# Review of nanobody designs against a putative addiction module antidote protein

The target was a putative addiction module antidote protein from Pseudomonadota.

Target sequence: MKKEKFSRLDPAEFLETEEEMRLYLQITLEENGIKSFQRALGTVARARGMNELAEKTGLGRQNLYKALTEEANPKIETISKVVEALGMKLTVSA

Starting nanobody, numbered sequentially along the chain: QVQLVESGGGLVQAGGSLTLSCVASGRTDVIKVMGWFRQAPGKEREFVAAINWSDGSTNYADSVKGRFTISRDDAKNTVYLQMNSLKPEETAVYYCAAAVPHLISDSSNEYHYWGQGTQVTVSS

Co-folded model of the target and the binder:
Amino acid sequence: MKKEKFSRLDPAEFLETEEEMRLYLQITLEENGIKSFQRALGTVARARGMNELAEKTGLGRQNLYKALTEEANPKIETISKVVEALGMKLTVSA
Amino acid sequence: QVQLVESGGGLVQAGGSLTLSCVASGRTDVIKVMGWFRQAPGKEREFVAAINWSDGSTNYADSVKGRFTISRDDAKNTVYLQMNSLKPEETAVYYCAAAVPHLISDSSNEYHYWGQGTQVTVSS
């Protein structure tokens, strides 16, 4: 049986530059909230390379995949390590 | 920052046609994808169509393929949805949406900016 569906591409395939990745993360957090930000981190991690990120963070690759989803409840320390490994910083502004 | 304003909704008979417009204003240089979602009463918001602003590529929900056409006018920061052969079950509020990266998605949670919605009613 052939199933015709709207083609769904991994968003990671459309993040090519560091600036695009940073802007995607920033605007996702600002406009769509923390759970969307967790998913967006997973997307950027796949775009940059999950193996390299696992090495930089010291986290297992499967643990990263699970942690960087909307449904997960990762520790803030985990999120901080991922952001830092991507060459970015979490900041607070008013 | 970015505002999206839809227009063109209204009442139309089944089999009829309607064109929706969405004008983007503000920091529009960050927008890479624009599209349309719709929500009927008591249902979840569903993807209709989207267009990639940089290369003009498009994607459509299977239910509208061949009947709806999404297009753009870069000079006016406007996206259009031409809807032909409308069916009563397509009665819904139609929302314009925009996404920052080059990300055509059928998931509403990947879109960052939303319009107020415009009502489309298709009568028998």

All structures were computed, and the binding outcomes drawn from them were predictions rather than measurements.

## The CDR3 loop and its neighbours in CDR1 and CDR2

Design 1 made the replacements Y111->H and Y113->Q and, set against the starting nanobody, was predicted to be a weaker binder. Binder Y111 had made a backbone hydrogen bond to target N32, while Y113 had rested against target I27 and E31. Glutamine lacks a broad ring to cover I27, which may have mattered, but the variant could not be placed reliably on the target.

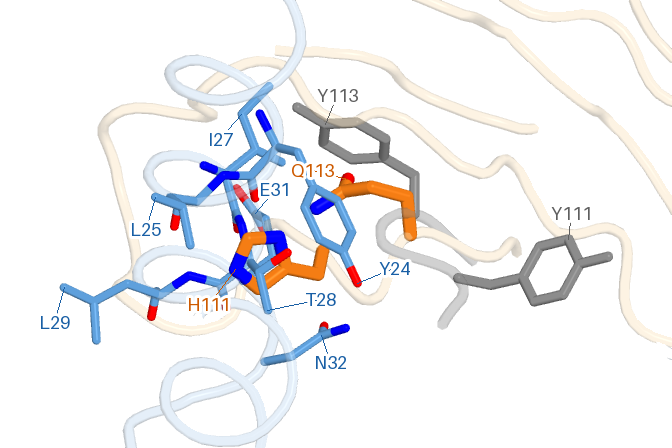
Y111->H and Y113->Q, laid onto the earlier pose near target I27, E31 and N32, with old side chains gray, new ones orange and target residues blue. These views use one predicted model apiece and draw its polar contacts as dashes; some don't hold up in repeat predictions, and the text doesn't count them.

Design 2 carried N59->I and S105->K, and its predicted grip on the target loosened. Binder N59, in CDR2, had leaned on target F6, which S105 in CDR3 only grazed. A charged lysine may have been a poor neighbour for that aromatic ring, though the new complex was too uncertain to show it.

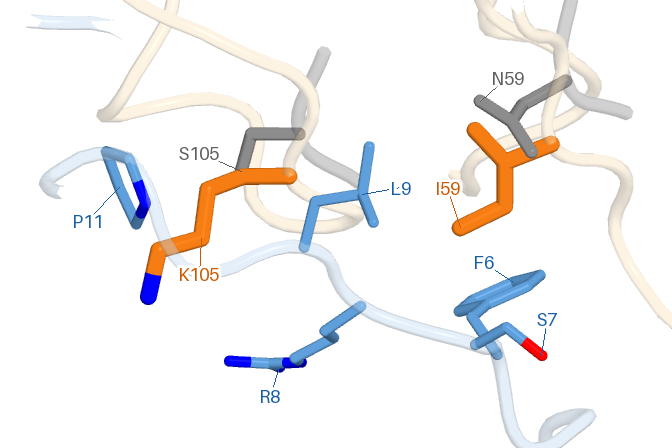
N59->I and S105->K beside target F6, S7, R8, L9 and P11.

When the binder carried L103->Y and Y113->N, in design 3, its computed affinity fell. Binder L103 had met target P11, and Y113 had covered target I27 and E31. One replacement added bulk and the other removed a ring, so either could have spoiled a nonpolar fit. No dependable structure emerged to separate them.

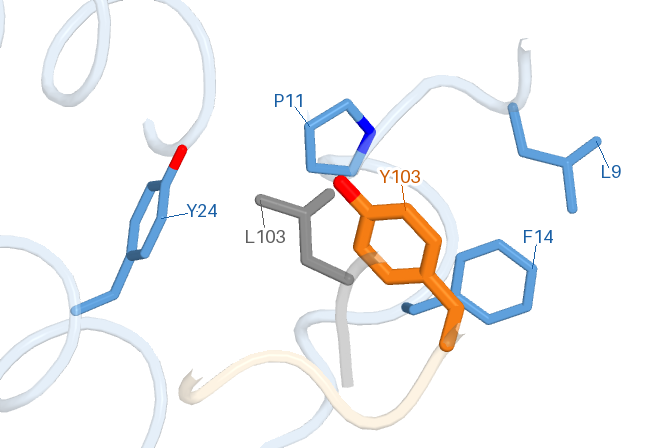
L103->Y among target L9, P11, F14 and Y24.

Design 4, N109->D with Y113->N, was modelled as probably a worse binder. Binder N109 had lain against target R39, with backbone hydrogen bonds to N32 and R39 and a hydrogen bond to E70. Aspartate might have been repelled by E70, but its position was unresolved, and the binder had also lost the Y113 ring.

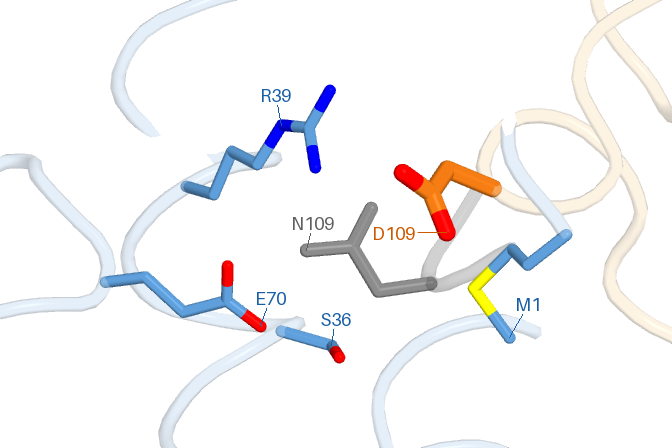
N109->D with target M1, S36, R39 and E70.

Design 5 combined V100->I and H112->N and was a weaker predicted binder than the best design so far, still the starting nanobody. Binder V100 had touched target L23 and I27. H112 had lain along target Y24, I27, T28 and E31, hydrogen bonding to T28. Both replacements altered the fit to the same helix, and without a trustworthy model neither could be blamed alone.

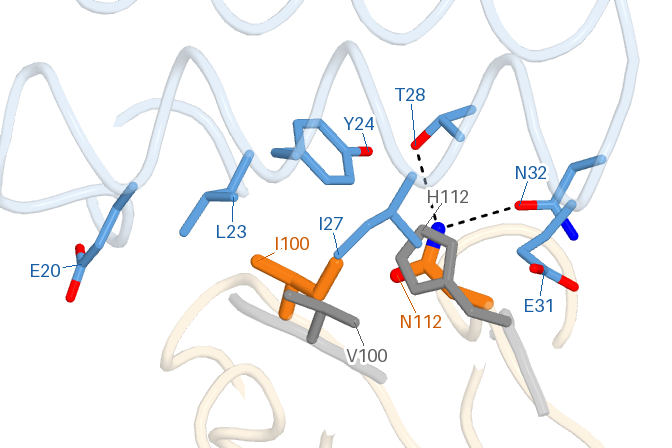
V100->I and H112->N along target L23, Y24, I27, T28 and E31.

With S105->F and N109->Y, the modelled grip of design 6 slackened. Binder S105 had only brushed target F6, whereas N109 had hydrogen bonded to target N32, R39 and E70. The large rings may have crowded the loop or disturbed those bonds, but where they settled remained unclear.

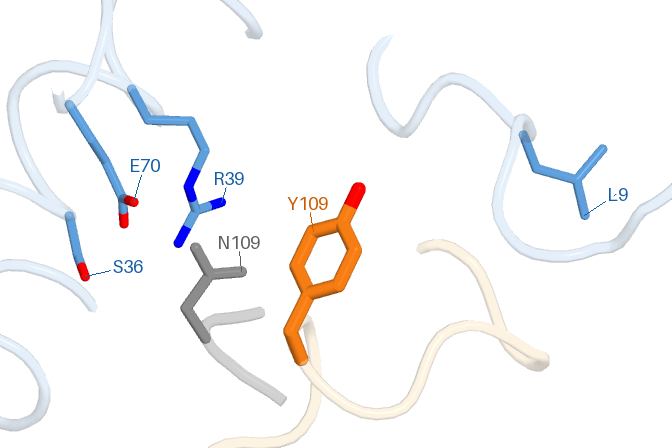
N109->Y near target L9, S36, R39 and E70.

Once V30->K and Y111->R were introduced in design 7, the expected affinity dropped. Binder V30, in CDR1, had no steady partner, and Y111 had reached target N32 through a backbone hydrogen bond. Both replacements added positive charge. The old contacts did not explain the loss, and no new ones could be assigned.

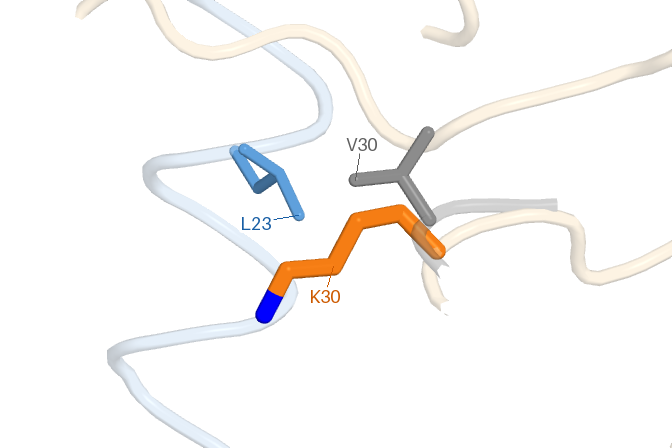
V30->K, laid onto the earlier pose beside target L23.

For design 8, S105->L with Y111->H, the prediction was a probable loss of binding. Binder S105 had made marginal contact with target F6, Y111 had bonded to target N32, and the variant found no convincing placement. Histidine at 111 had also appeared in design 1, but neither design tested it alone.

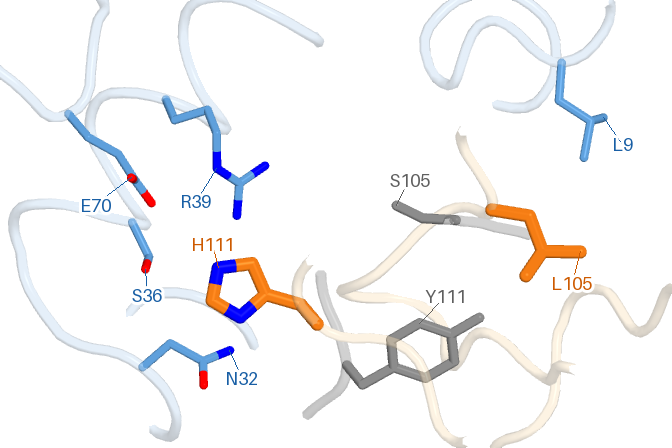
S105->L and Y111->H with target L9, N32, S36, R39 and E70.

## The surface around target P11, F14 and R39

Design 9, with H102->M and E110->W, was computed to bind more weakly than the best design so far. Binder H102 had sat against target F14, while E110 had formed a hydrogen bond to target Y24 and a salt bridge with R39. Tryptophan cannot supply that negative charge, a plausible cost, although the bound arrangement was uncertain and methionine may have contributed.

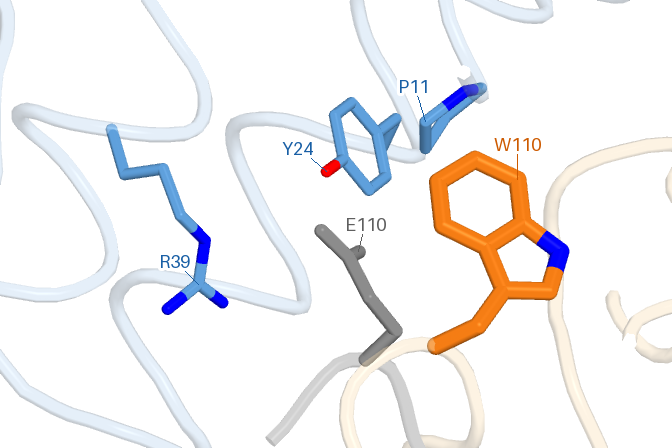
E110->W among target P11, Y24 and R39.

Design 10 paired L103->V with N109->H, and its predicted hold weakened. The shorter valine may have reached target P11 less well than leucine had, and histidine may have upset the hydrogen bonds around target R39 and E70. The model was too indefinite to check either idea.

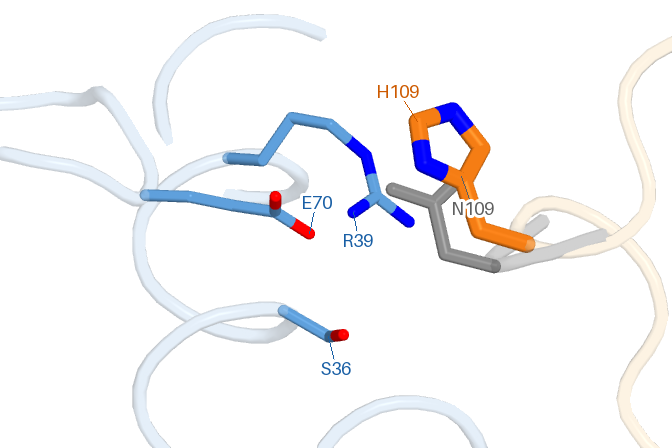
N109->H beside target S36, R39 and E70.

When design 11 took on N109->D and Y113->S, computed affinity declined. As in design 4, an acid replaced the binder's hydrogen-bond partner for target E70, and a small polar residue replaced the ring over target I27 and E31. Again no reliable complex resulted, and the starting nanobody remained the best design so far.

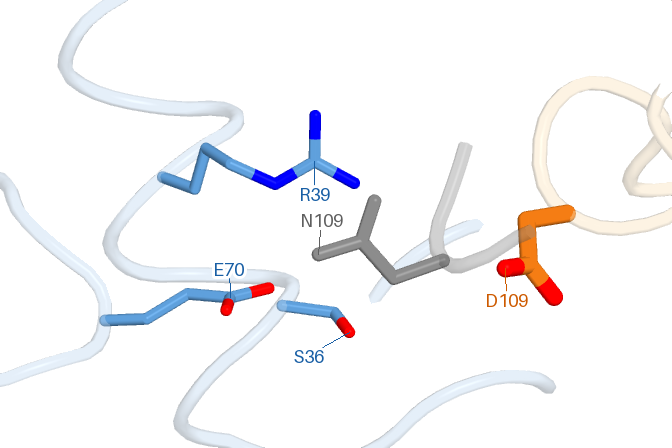
N109->D beside target S36, R39 and E70.

Design 12, P101->I with H102->R, was modelled as probably a better binder. Binder P101 had touched target Y24; isoleucine kept that contact and extended to P11 and L15. At 102, histidine had rested on target F14, whereas arginine hydrogen bonded to the F14 backbone and formed salt bridges with E16 and E20. The pair appeared to suit a hydrophobic patch with an acidic rim, though their separate shares were unknown.

Elsewhere, binder V100 gained contact with target Y24, and binder E110 with target P11. Binder Y111 lost its backbone bond to target N32, and H112 its contact with target E31. Both replacements were carried forward.

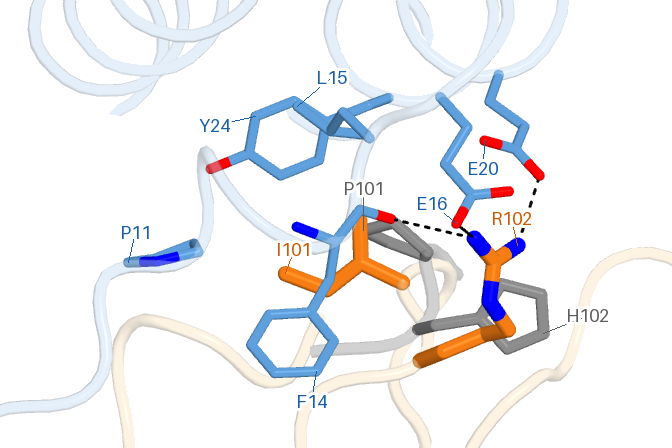
P101->I and H102->R with target P11, F14, L15, E16, E20 and Y24.

Design 13 added L103->K and N109->L and, set against design 12, was predicted to be a far weaker binder. Binder L103 had nestled among target L9, P11 and F14, and N109 had lain against target R39 with a backbone hydrogen bond to it. Burying a lysine charge among nonpolar side chains is usually costly, which offered a likely explanation. However, the variant could not be positioned with confidence, and leucine at 109 may also have hurt. Neither replacement was kept.

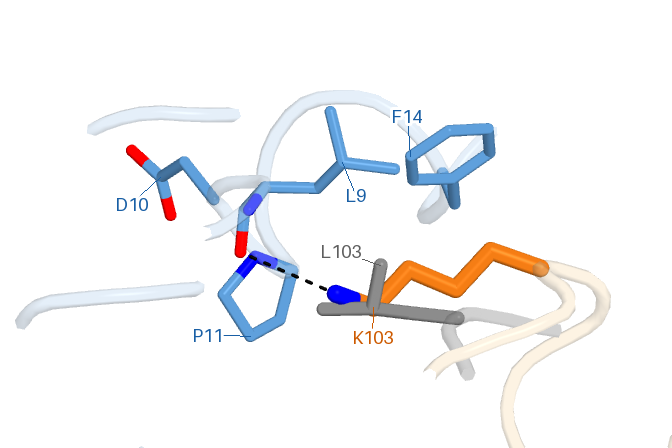
L103->K among target L9, D10, P11 and F14.

## The target helix from I27 to N32 and the interface edges

Design 14 introduced N109->R and H112->V into design 12, and the predicted grip tightened. Binder R109 preserved the contact and backbone hydrogen bond with target R39 and added a salt bridge to target E70, which may have offset its own positive charge lying close to R39. Binder V112 still touched target I27, gave up histidine's contacts with Y24 and T28, including the hydrogen bond, and gained a backbone hydrogen bond to N32.

Binder D106 also acquired a hydrogen bond to target S7. Contacts from binder F47 to target F6 and from binder I101 to target P11 disappeared, as did the hydrogen bond from binder E110 to target Y24. The pair improved the prediction despite those losses, and both replacements were retained.

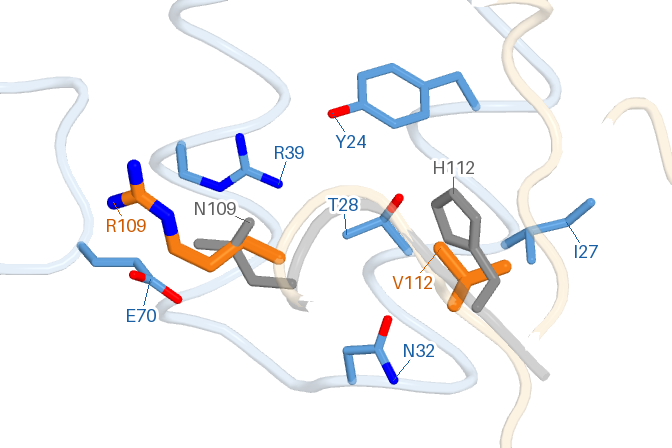
N109->R and H112->V with target Y24, I27, T28, N32, R39 and E70.

When the binder also carried D55->S and V112->N, in design 15, its computed affinity rose. Binder position 55, in CDR2, had no lasting target contact before or after. N112 kept the contact with target I27 and the backbone bond to N32, and added hydrogen bonds to T28 and N32. Meanwhile, binder I101 lost a contact with target F14, and D106 lost its hydrogen bond to target S7.

An amide can both donate and accept hydrogen bonds, making N112 the more visible explanation, although it was not isolated. The same residue had accompanied a predicted loss in design 5, alongside V100->I, so its value may have depended on the rest of the loop. Design 15 became the best design so far.

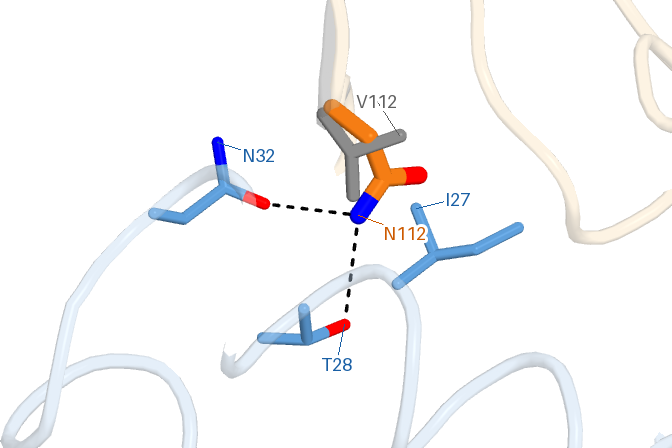
V112->N beside target I27, T28 and N32.

For design 16, N59->Y with D106->L, the prediction was a probably neutral change from design 15. Binder Y59 lay against target F6, as asparagine had. Binder D106 had contacted target S7, whereas leucine only skimmed F6. The more hydrophobic side chains seemed to find little extra to hold at this edge, and they were not adopted.

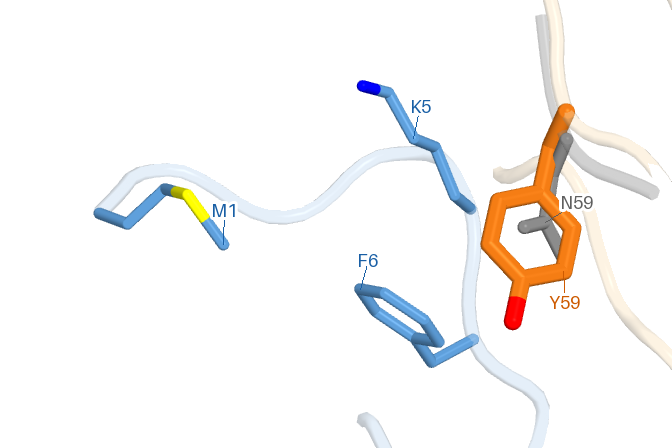
N59->Y near target M1, K5 and F6.

Design 17 made the replacements L103->M and N112->T and, compared with design 15, was a weaker binder in the model. Binder M103 reached target L9, P11 and F14, just as leucine had. T112 kept the backbone bond to target N32 but exchanged contact with I27 for E31 and lost asparagine's other hydrogen bonds to T28 and N32.

New interactions appeared between binder F47 and target F6, and as a salt bridge from binder R109 to target E71. The missing hydrogen bonds may have outweighed these gains, though a cost from the more flexible methionine could not be excluded. Both replacements were dropped.

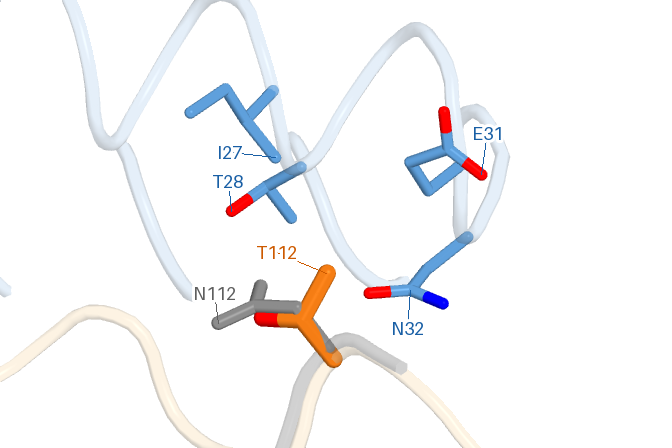
N112->T with target I27, T28, E31 and N32.

## The interface as a whole

Design 15 was the best overall and was predicted to bind far better than the starting nanobody, with moderate confidence in its modelled interface. It differed from the start by D55->S, P101->I, H102->R, N109->R and H112->N.

Final sequence: QVQLVESGGGLVQAGGSLTLSCVASGRTDVIKVMGWFRQAPGKEREFVAAINWSSGSTNYADSVKGRFTISRDDAKNTVYLQMNSLKPEETAVYYCAAAVIRLISDSSREYNYWGQGTQVTVSS

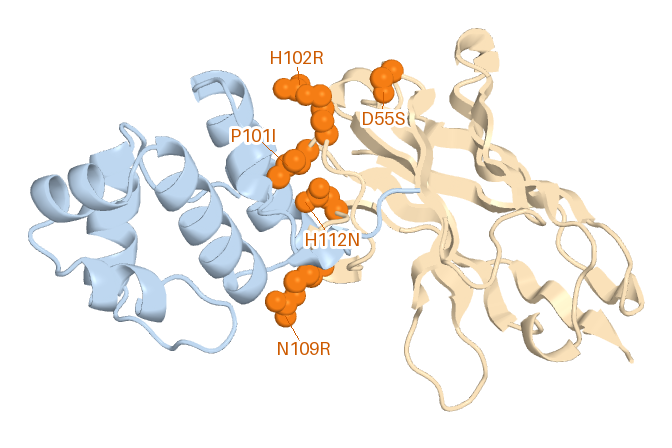
The whole final complex, with the target pale blue, the binder pale orange and the side chains that differ from the start shown as orange spheres.

The predictions favored an interface carried mainly by CDR3, with a nonpolar centre. Binder V100 met target Y24 and I27, I101 met target L15 and Y24, and L103 met target L9, P11 and F14. The ring of binder Y113 covered target I27 and E31. Around these, binder V30 touched target L23 and I27, N59 touched target F6, and D106 touched target S7.

At the rim, the predictions favored matched charges and hydrogen bonds: arginine at binder 102 for target E16 and E20, arginine at 109 for target E70, glutamate at 110 for target R39, and, in this loop, asparagine at 112 for target T28 and N32.

They disfavored designs with lysine at binder 103 and leucine at 109 most strongly. They also went against designs that removed the ring at 113, removed the acid at 110, placed an acid at 109 or replaced Y111. Because every replacement came paired with another, these cautions applied most firmly to the combinations tried. Overall, the models favored aliphatic side chains over the target's hydrophobic centre, bordered by polar ones that complemented its rim.